Designing a minibinder against a plant dihydroorotate dehydrogenase

We begin with a phenylalanine. It sits on a helix of our target, dihydroorotate dehydrogenase from a flowering plant, with a second phenylalanine right beside it, and the pair offers a broad, oily surface to an approaching protein.

Here is the target: MASEDGVSKAEEFVYRISTANEWEELQKNGSVFGGELDKSSGFIHLSNLHQVQATLQNFFLNTKVDLYLLQIDAKKLGDGLVYEAMDGANSYPHFYGPSRSFSPLPLNAVTKAEKLSILDGRFKCSLLD

And here is our starting binder, a helical protein of 63 residues: MYTEEEVRRAYKAGAKELRELIRYAVRTGSKEDRKLLKRIAQELVAEGEVDAATFQAEFLLPQ

The two are predicted to dock like this:
């Protein structure tokens, strides 16, 4: 009971930075296995919103491709959504299929998808407000 | 300390090698390795390579 208030709880939403090609594939096929880093890991890499904002600001301002920010309902991912630490300090949401199998990210978990634009050197979309 | 070629290969070759580089850079506090990882990631984005290796925050050191 007392530990629930101090325990890290899953956010209502998790996020994915997707290229236009990945977003198109997800819409066309109803699911997507992600990129090579997801496939070689055996799970889909996701982010919380703060992690997305820092990543976009620091790394993607010179992108040559259109990017979308996907908002994903954590409840739809269910027990497949697991927070894991890479370096012992930072934890990141990972999506696994049943029994920790590699399963694709389902379109029906995406609640919002917004094309990212750059205005005055900063990424803009309604999800980043 | 890592070379530019090692870092580029990691970003293109797979998650395991890239995680090892990131963990090493964090564990040792190597400012040179951290700057190299950041610069190479930024260069790959600018070159259009990010389509093949969709980067998520986990693969990019906090700034």
């Amino acid at each position: 009971m007392a530990s629930e208030d101090g325990v890290s709880k899953a956010e209502e939403f998790v996020y994915r930075i997707s290229t236009a090609n990945e977003w198109e594939e997800l819409q066309k096929n109803g699911s997507v296995f992600g990129g090579e880093l997801d496939k070689s890991s055996g799970f889909i890499h996701l982010s919380n919103l703060h992690q997305v904002q820092a990543t976009l600001q620091n790394f993607f301002l010179n992108t040559k491709v259109d990017l979308y920010l996907l908002q994903i309902d954590a409840k739809k991912l269910g027990d497949g959504l697991v927070y894991e630490a890479m370096d012992g300090a930072n934890s990141y949401p990972h999506f696994y299929g049943p029994s920790r199998s590699f399963s694709p990210l389902p379109l029906n978990a995406v609640t919002k998808a917004e094309k990212l634009s750059i205005l005055d050197g900063r990424f803009k979309c309604s999800l980043l407000d | 300390m890592y070379t530019e070629e090692e870092v580029r290969r990691a970003y293109k070759a797979g998650a395991k090698e890239l995680r090892e580089l990131i963990r090493y850079a964090v564990r040792t506090g190597s400012k040179e390795d951290r700057k190299l990882l950041k610069r190479i990631a930024q260069e790959l984005v600018a070159e259009g390579e990010v389509d093949a290796a969709t980067f998520q925050a986990e693969f990019l050191l906090p700034q």

Every structure and every change in binding we discuss is a computational prediction, not an observation. Our phenylalanine is the target's Phe59, and its neighbor is Phe60. The binder happens to have a Phe59 too, so I will say which is which. Changes are always in the binder, and each variant is compared with the baseline, the best design up to that point.

Under E58R/L60K, predicted binding to the target is far worse. Both positions lie on the binder's fourth helix. In the baseline, Glu58 rests against the target's Met86, Tyr92 and His94 and hydrogen bonds to that histidine, while Leu60 lies on the target's Phe59. The variant has no reliable placement. Reversing a charge and making an oily contact polar could each hurt, and we cannot separate them.

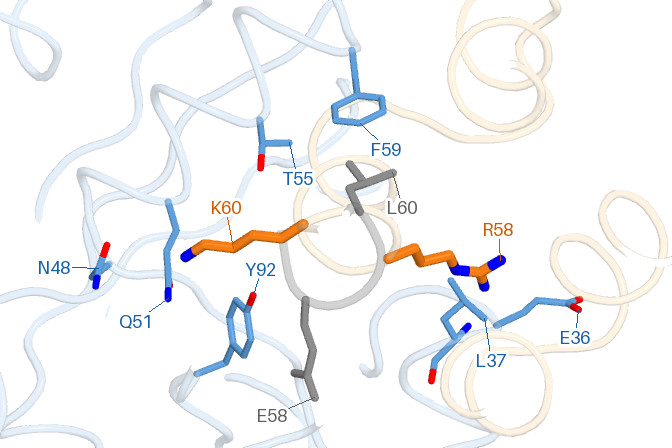
E58R/L60K, laid onto the earlier pose near the target's Phe59 and Tyr92, with old side chains gray, new ones orange and target residues blue. In every panel, a dashed line is a polar contact in that particular model; the discussion ignores those that don't recur across predictions.

Introduced into the baseline, L60F produces a large predicted loss in binding. We might expect a ring to pair well with the target's Phe59, where the leucine was, yet no convincing complex emerges. Perhaps the rigid ring cannot fit where a flexible leucine can.

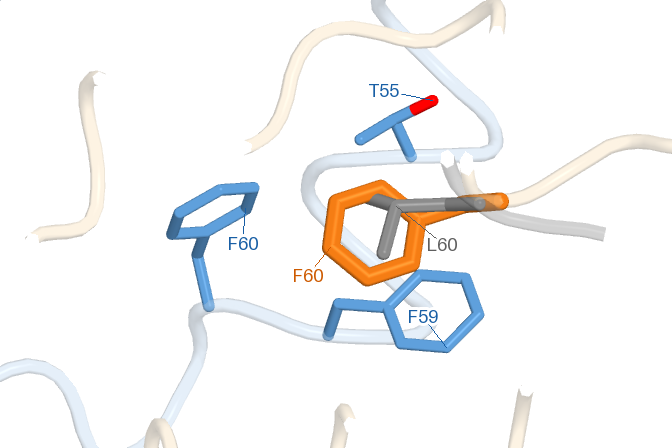
L60F beside the target's Thr55, Phe59 and Phe60.

Under L18V/L60Y, the interface is expected to become much weaker. Leu18, on the binder's second helix, normally covers the target's Leu37, and valine has less reach. Tyrosine again puts a ring at position 60. The binding arrangement becomes uncertain, which fits the phenylalanine result, although the valine may share the blame.

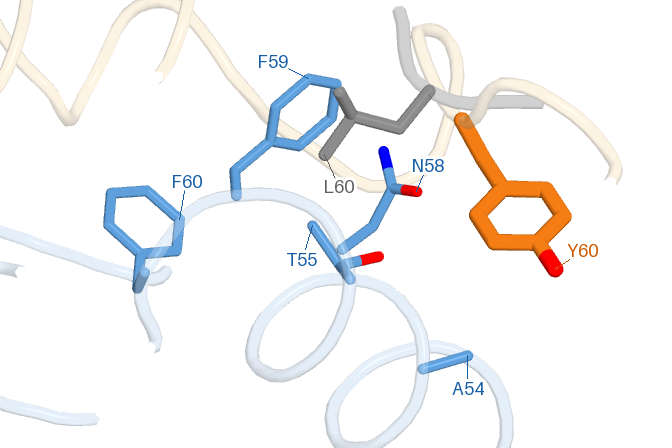
L60Y with the target's Thr55, Asn58, Phe59 and Phe60.

The predicted affinity conferred by G14I trails that of the baseline by a wide margin. Gly14 sits in a binder loop and only grazes the target's Leu37 and Ser40. With isoleucine, the model cannot place the binder with confidence. Glycine allows backbone angles that branched residues resist, so the trouble may be the loop's shape, or simply a lack of room.

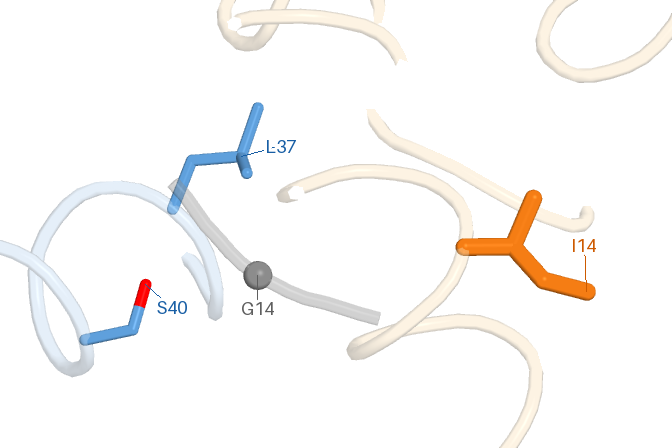
G14I, laid onto the earlier pose by the target's Leu37 and Ser40.

Under T54L, computed binding is far better. Thr54, on the fourth helix, makes only glancing contact with the target's Ile17 and Leu37. Leucine settles against Ile17, on a target strand, and the likely explanation is that a longer, nonpolar side chain fills space that threonine leaves open.

The interface also rearranges. The binder's Arg23 gains a salt bridge to the target's Asp87, while its Arg19 loses a hydrogen bond to His45, and its Val45 and Leu60 come off the target's Thr63 and Phe59. We carry T54L forward as the baseline, and you will notice that several other residues now have different partners.

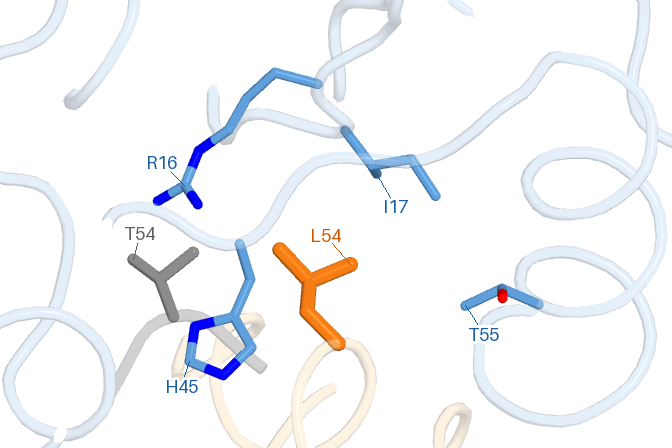
T54L near the target's Arg16, Ile17 and His45, with the old binder laid onto the new pose.

Introduced into this baseline, A15T produces a predicted loss in binding. Ala15, on the second helix, nestles against the target's Ser40 and Ser41, with a backbone hydrogen bond to Ser40. Threonine hydrogen bonds to both serines, but the backbone bond and the packing on Ser41 disappear. A close fit seems to be worth more here than an added hydroxyl.

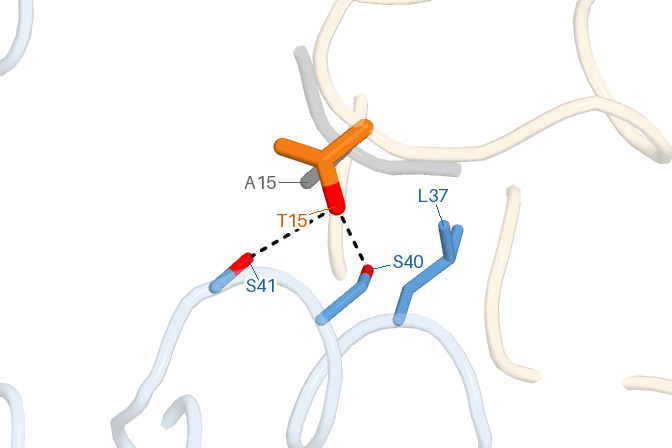
A15T with the target's Leu37, Ser40 and Ser41.

Under F59I, the modelled interface becomes weaker. The binder's Phe59, on the fourth helix, now lies across Gly88 and Ala89 in a target loop. Isoleucine touches Asp87 instead. The binder's Arg19 gains a salt bridge to that aspartate, but Arg23 stops packing against it and Leu61 leaves the target's Thr55. Glycine and alanine leave the backbone exposed, and a flat ring probably covers it better than a branched chain.

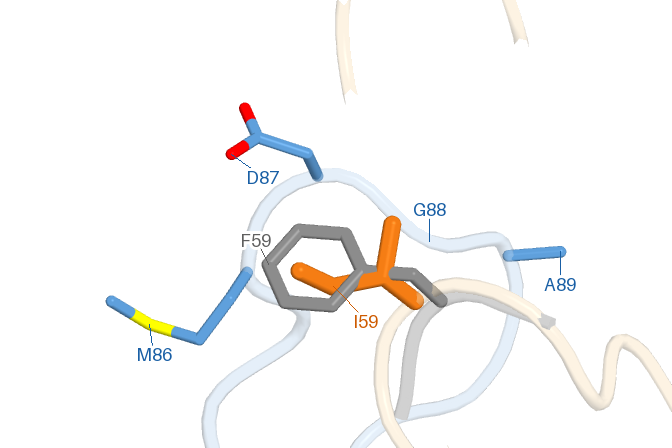
F59I beside the target's loop from Met86 to Ala89.

The expected affinity conferred by E58Y/L61T falls far short of the baseline's. The binder's Glu58 pairs its backbone with the target's Asn90, packs against Tyr92 and His94, and hydrogen bonds to His94. Tyrosine touches His45 and Tyr92 but makes neither bond. Leu61, in the binder's tail, spans the target's Ala54, Thr55, Asn58 and Phe59 and has its own backbone bond to Asn90, which threonine merely brushes. Two anchors go at once, along with the Arg23 salt bridge, so we cannot apportion the cost.

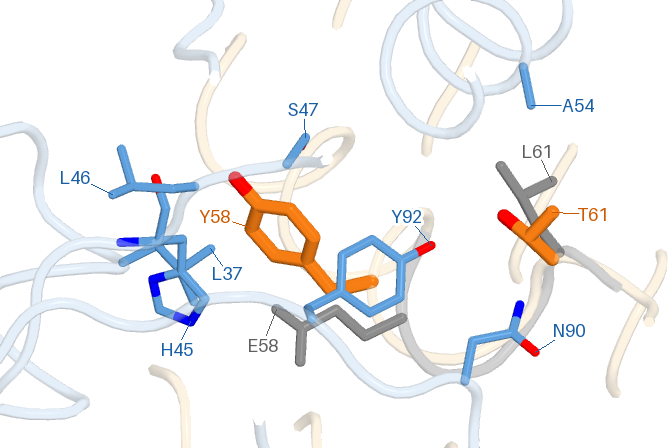
E58Y/L61T near the target's His45, Ala54, Asn90 and Tyr92.

Under F55A/F59T, binding is predicted to be far worse. Alanine still reaches the target's Leu37, as the binder's Phe55 did, but has much less surface to offer. Threonine finds no lasting partner in place of Gly88 and Ala89. Farther away, the binder's Tyr11 leaves Leu37 and its Ala15 leaves Ser40. Removing both rings plausibly loosens this whole side of the interface.

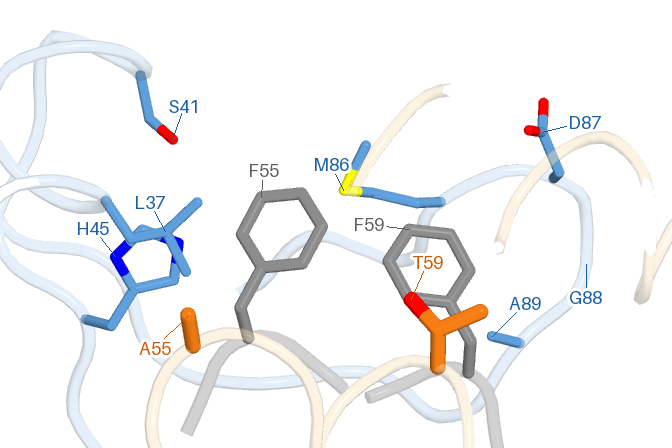
F55A/F59T with the target's Leu37, His45, Gly88 and Ala89.

Introduced into the baseline, R23E/V45N produces a steep computed drop in binding. Glutamate on the second helix gives up the salt bridge to the target's Asp87, a fellow acid, and only skims Met86. On the third helix, asparagine keeps valine's contact with the target's Phe60 and adds a hydrogen bond to the backbone of the target's Phe59. The charge reversal is an obvious suspect, though a polar amide against a ring may cost something too.

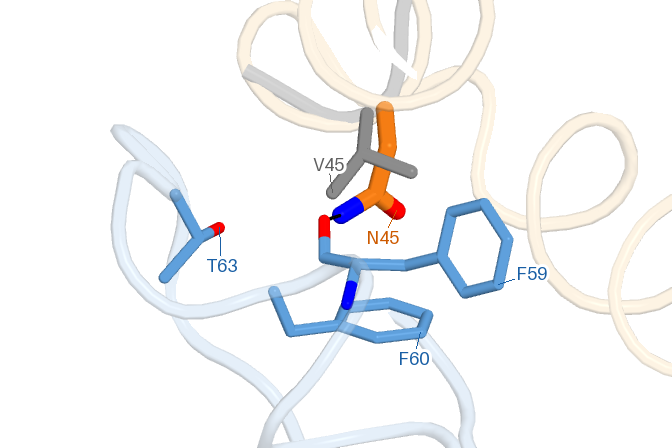
V45N beside the target's Phe59, Phe60 and Thr63.

Under K38Q/Q42L, we expect a much weaker interface. Lys38 and Gln42, on the binder's third helix, each do double duty. They lie against the target's Phe59 and hydrogen bond to its Asn58, with Gln42 bonding to the backbone. The variant yields no trustworthy pose. Glutamine is shorter than lysine, and leucine has no polar tip, so the pair may be unable to do both jobs.

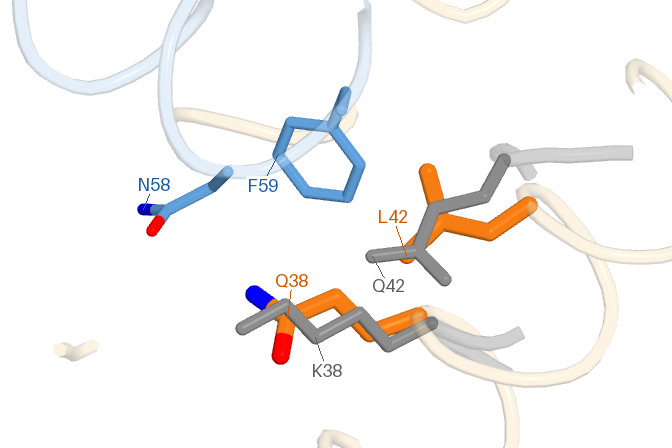
K38Q/Q42L with the target's Asn58 and Phe59.

The modelled affinity conferred by L54N/E58T lags far behind the baseline's. Asparagine trades leucine's packing on the target's Ile17 for a hydrogen bond to that residue's backbone. Threonine keeps contact with Tyr92 but loses the bonds to His94 and Asn90. The result fits a preference for nonpolar bulk at position 54, although the loss of Glu58 could also explain it.

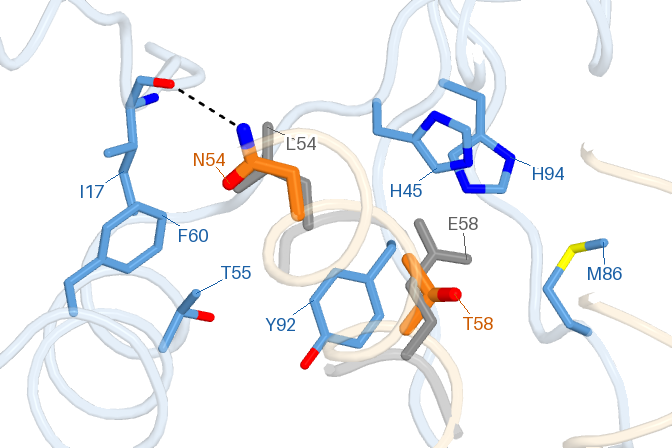
L54N/E58T near the target's Ile17, Tyr92 and His94.

Under L61F, predicted binding is worse. Leucine tucks against the target helix that carries Ala54, Thr55, Asn58 and Phe59, and holds the backbone bond to Asn90. Phenylalanine keeps no stable contact at all. With this change isolated, we can infer that the spot selects for shape, and that being hydrophobic is not enough.

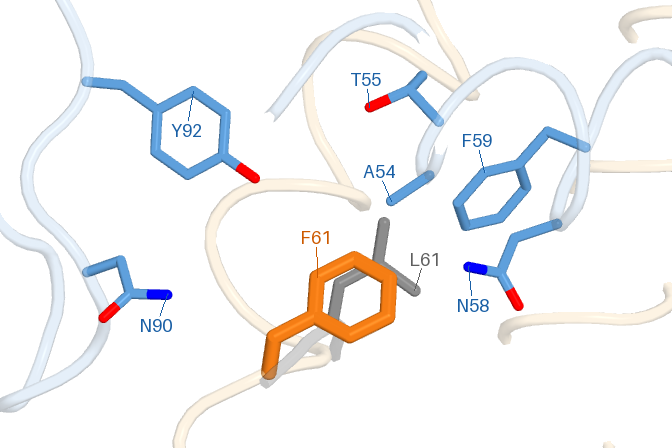
L61F with the target's Ala54, Thr55, Asn58, Phe59 and Asn90.

Introduced into the baseline, F59L produces a large loss in computed binding. Leucine leaves the target's Gly88 and Ala89 and touches Met86 instead. Like isoleucine and threonine, it fails to cover the patch under the ring, which strengthens the case for a flat side chain. The contacts do not tell us why leucine fares worse than isoleucine.

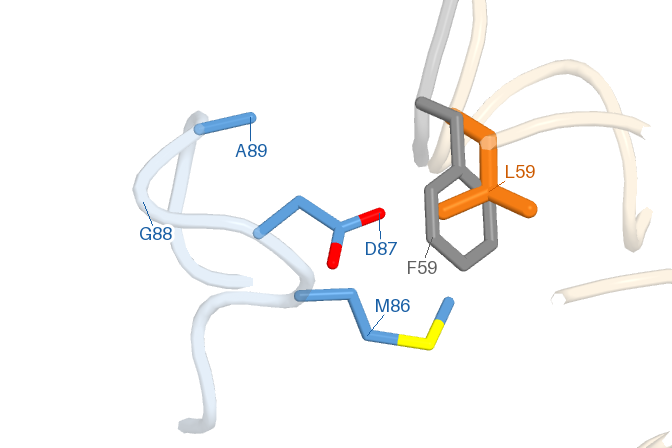
F59L beside the target's Met86, Asp87, Gly88 and Ala89.

Under A52G, the interface is predicted to become far weaker. Ala52 has only a faint contact with the target's Leu37, yet without its methyl group the binder has no dependable position. That contact hardly explains so large an effect. Alanine favors helices and glycine loosens them, so the change may unsettle the fourth helix.

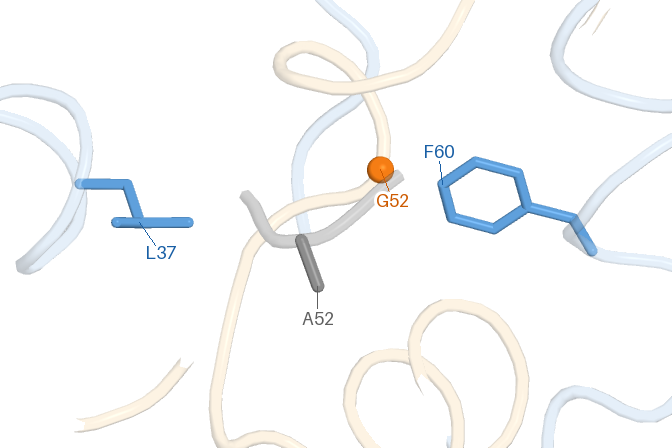
A52G, laid onto the earlier pose near the target's Leu37 and Phe60.

The affinity predicted for A53T trails the baseline's by a long way. Ala53, next along the same helix, sits against both of the target's phenylalanines, Phe59 and Phe60. With threonine, the docking is again uncertain. A branched, polar side chain probably crowds those rings, and it is less at home in a helix.

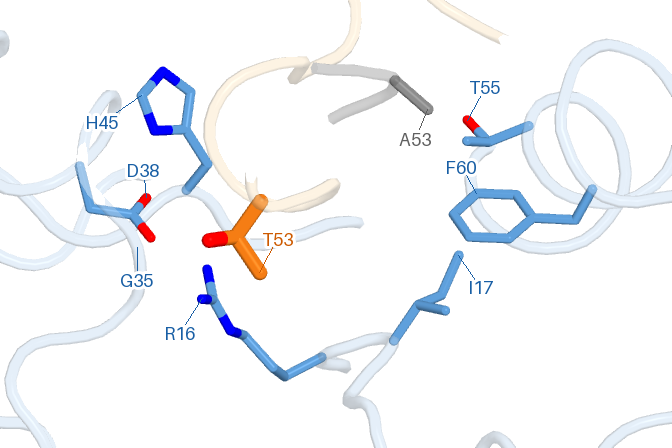
A53T, laid onto the earlier pose among the target's Ile17, Thr55 and Phe60.

Under V50T/Q56M, modelled binding is better. Both positions are on the fourth helix. Threonine has much the same shape as valine and keeps its contacts with the target's Thr19 and Phe60. Methionine gives up glutamine's contact with the target's Phe59 and finds no steady replacement.

The new contacts appear elsewhere. The binder's Gln42 gains a backbone hydrogen bond to the target's Asn62, its Val45 reaches Thr63, and its Leu54 reaches Phe60. The binder may be seating more snugly, but the changed side chains do not show us why, and neither can take the credit alone. We carry both into the baseline.

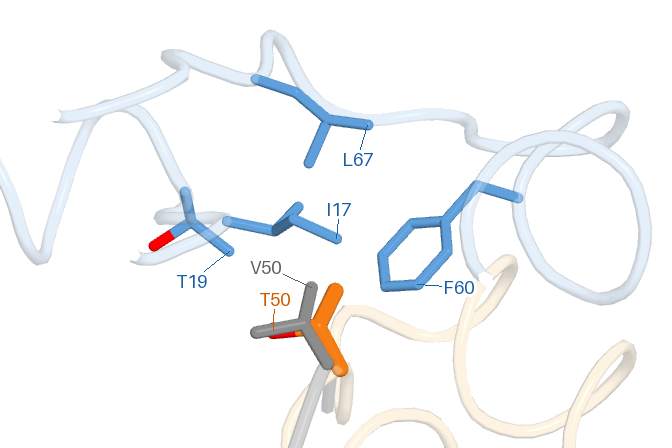
V50T with the target's Ile17, Thr19, Phe60 and Leu67.

Introduced into that baseline, V45Y/A57E produces a large predicted loss in binding. Tyrosine keeps valine's contacts with the target's Phe60 and Thr63, adds Phe59, and hydrogen bonds to the backbone of Phe60. Glutamate stays against the target's Thr55 and Phe59 and bonds to Asn58, but replaces alanine's backbone bond to Tyr92 with simple packing.

Locally that looks like a richer interface. However, the binder's Lys38 loses its bond to Asn58, Gln42 loses its bond to Asn62, and Leu54 comes off Arg16. The binder's Asp51 also gains a backbone bond to the target's Asp38 at the price of bringing like charges together. The added bulk seems to shift the binder, trading established contacts for poorer ones.

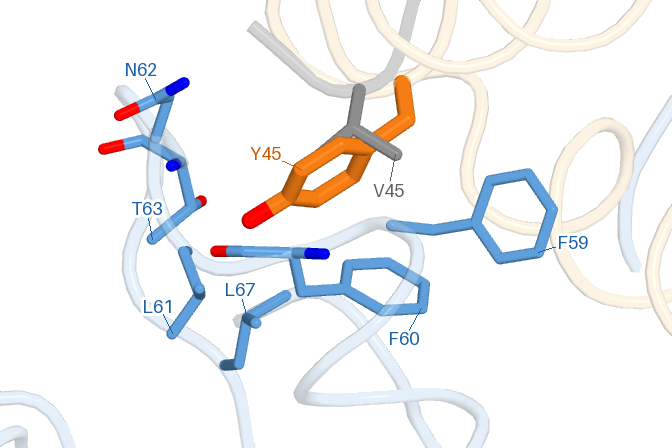
V45Y beside the target's Phe59, Phe60, Asn62 and Thr63.

Our best design, then, carries V50T/T54L/Q56M. Its modelled interface is confident, and it is predicted to bind far better than the starting design.

Here is its sequence: MYTEEEVRRAYKAGAKELRELIRYAVRTGSKEDRKLLKRIAQELVAEGETDAALFMAEFLLPQ

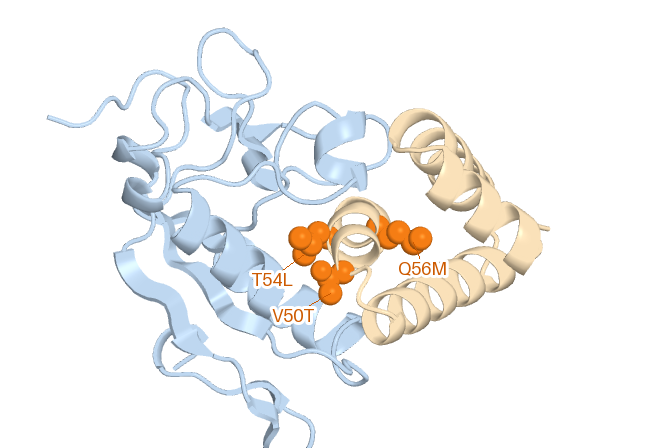
The final complex, with the target pale blue, the binder pale orange and the side chains that differ from the start as orange spheres.

So what does this target want? The predictions favor a binder whose fourth helix carries most of the interface. They favor leucine at position 54, reaching the target's Arg16, Ile17 and Phe60, and a flat phenylalanine at position 59, over Gly88 and Ala89. Leucine is preferred to a ring at binder positions 60 and 61, near the target's Phe59. Thr50 and Met56 are favored as a pair.

The favored designs also keep the binder's Leu18 and Phe55 on the target's Leu37, Val45 on Phe60, and Arg23 near Asp87. They keep Glu58 bonded to the target's His94, and Lys38 and Gln42 bonded to Asn58. These positions were changed only in pairs, so their individual importance is less certain.

Finally, the predictions favor staying small at the binder's Gly14, Ala15 and Ala53, and probably Ala57, and keeping alanine over glycine at position 52. They argue against reversing charges at the interface, crowding the target's two phenylalanines, and giving up a snug fit for an extra hydrogen bond.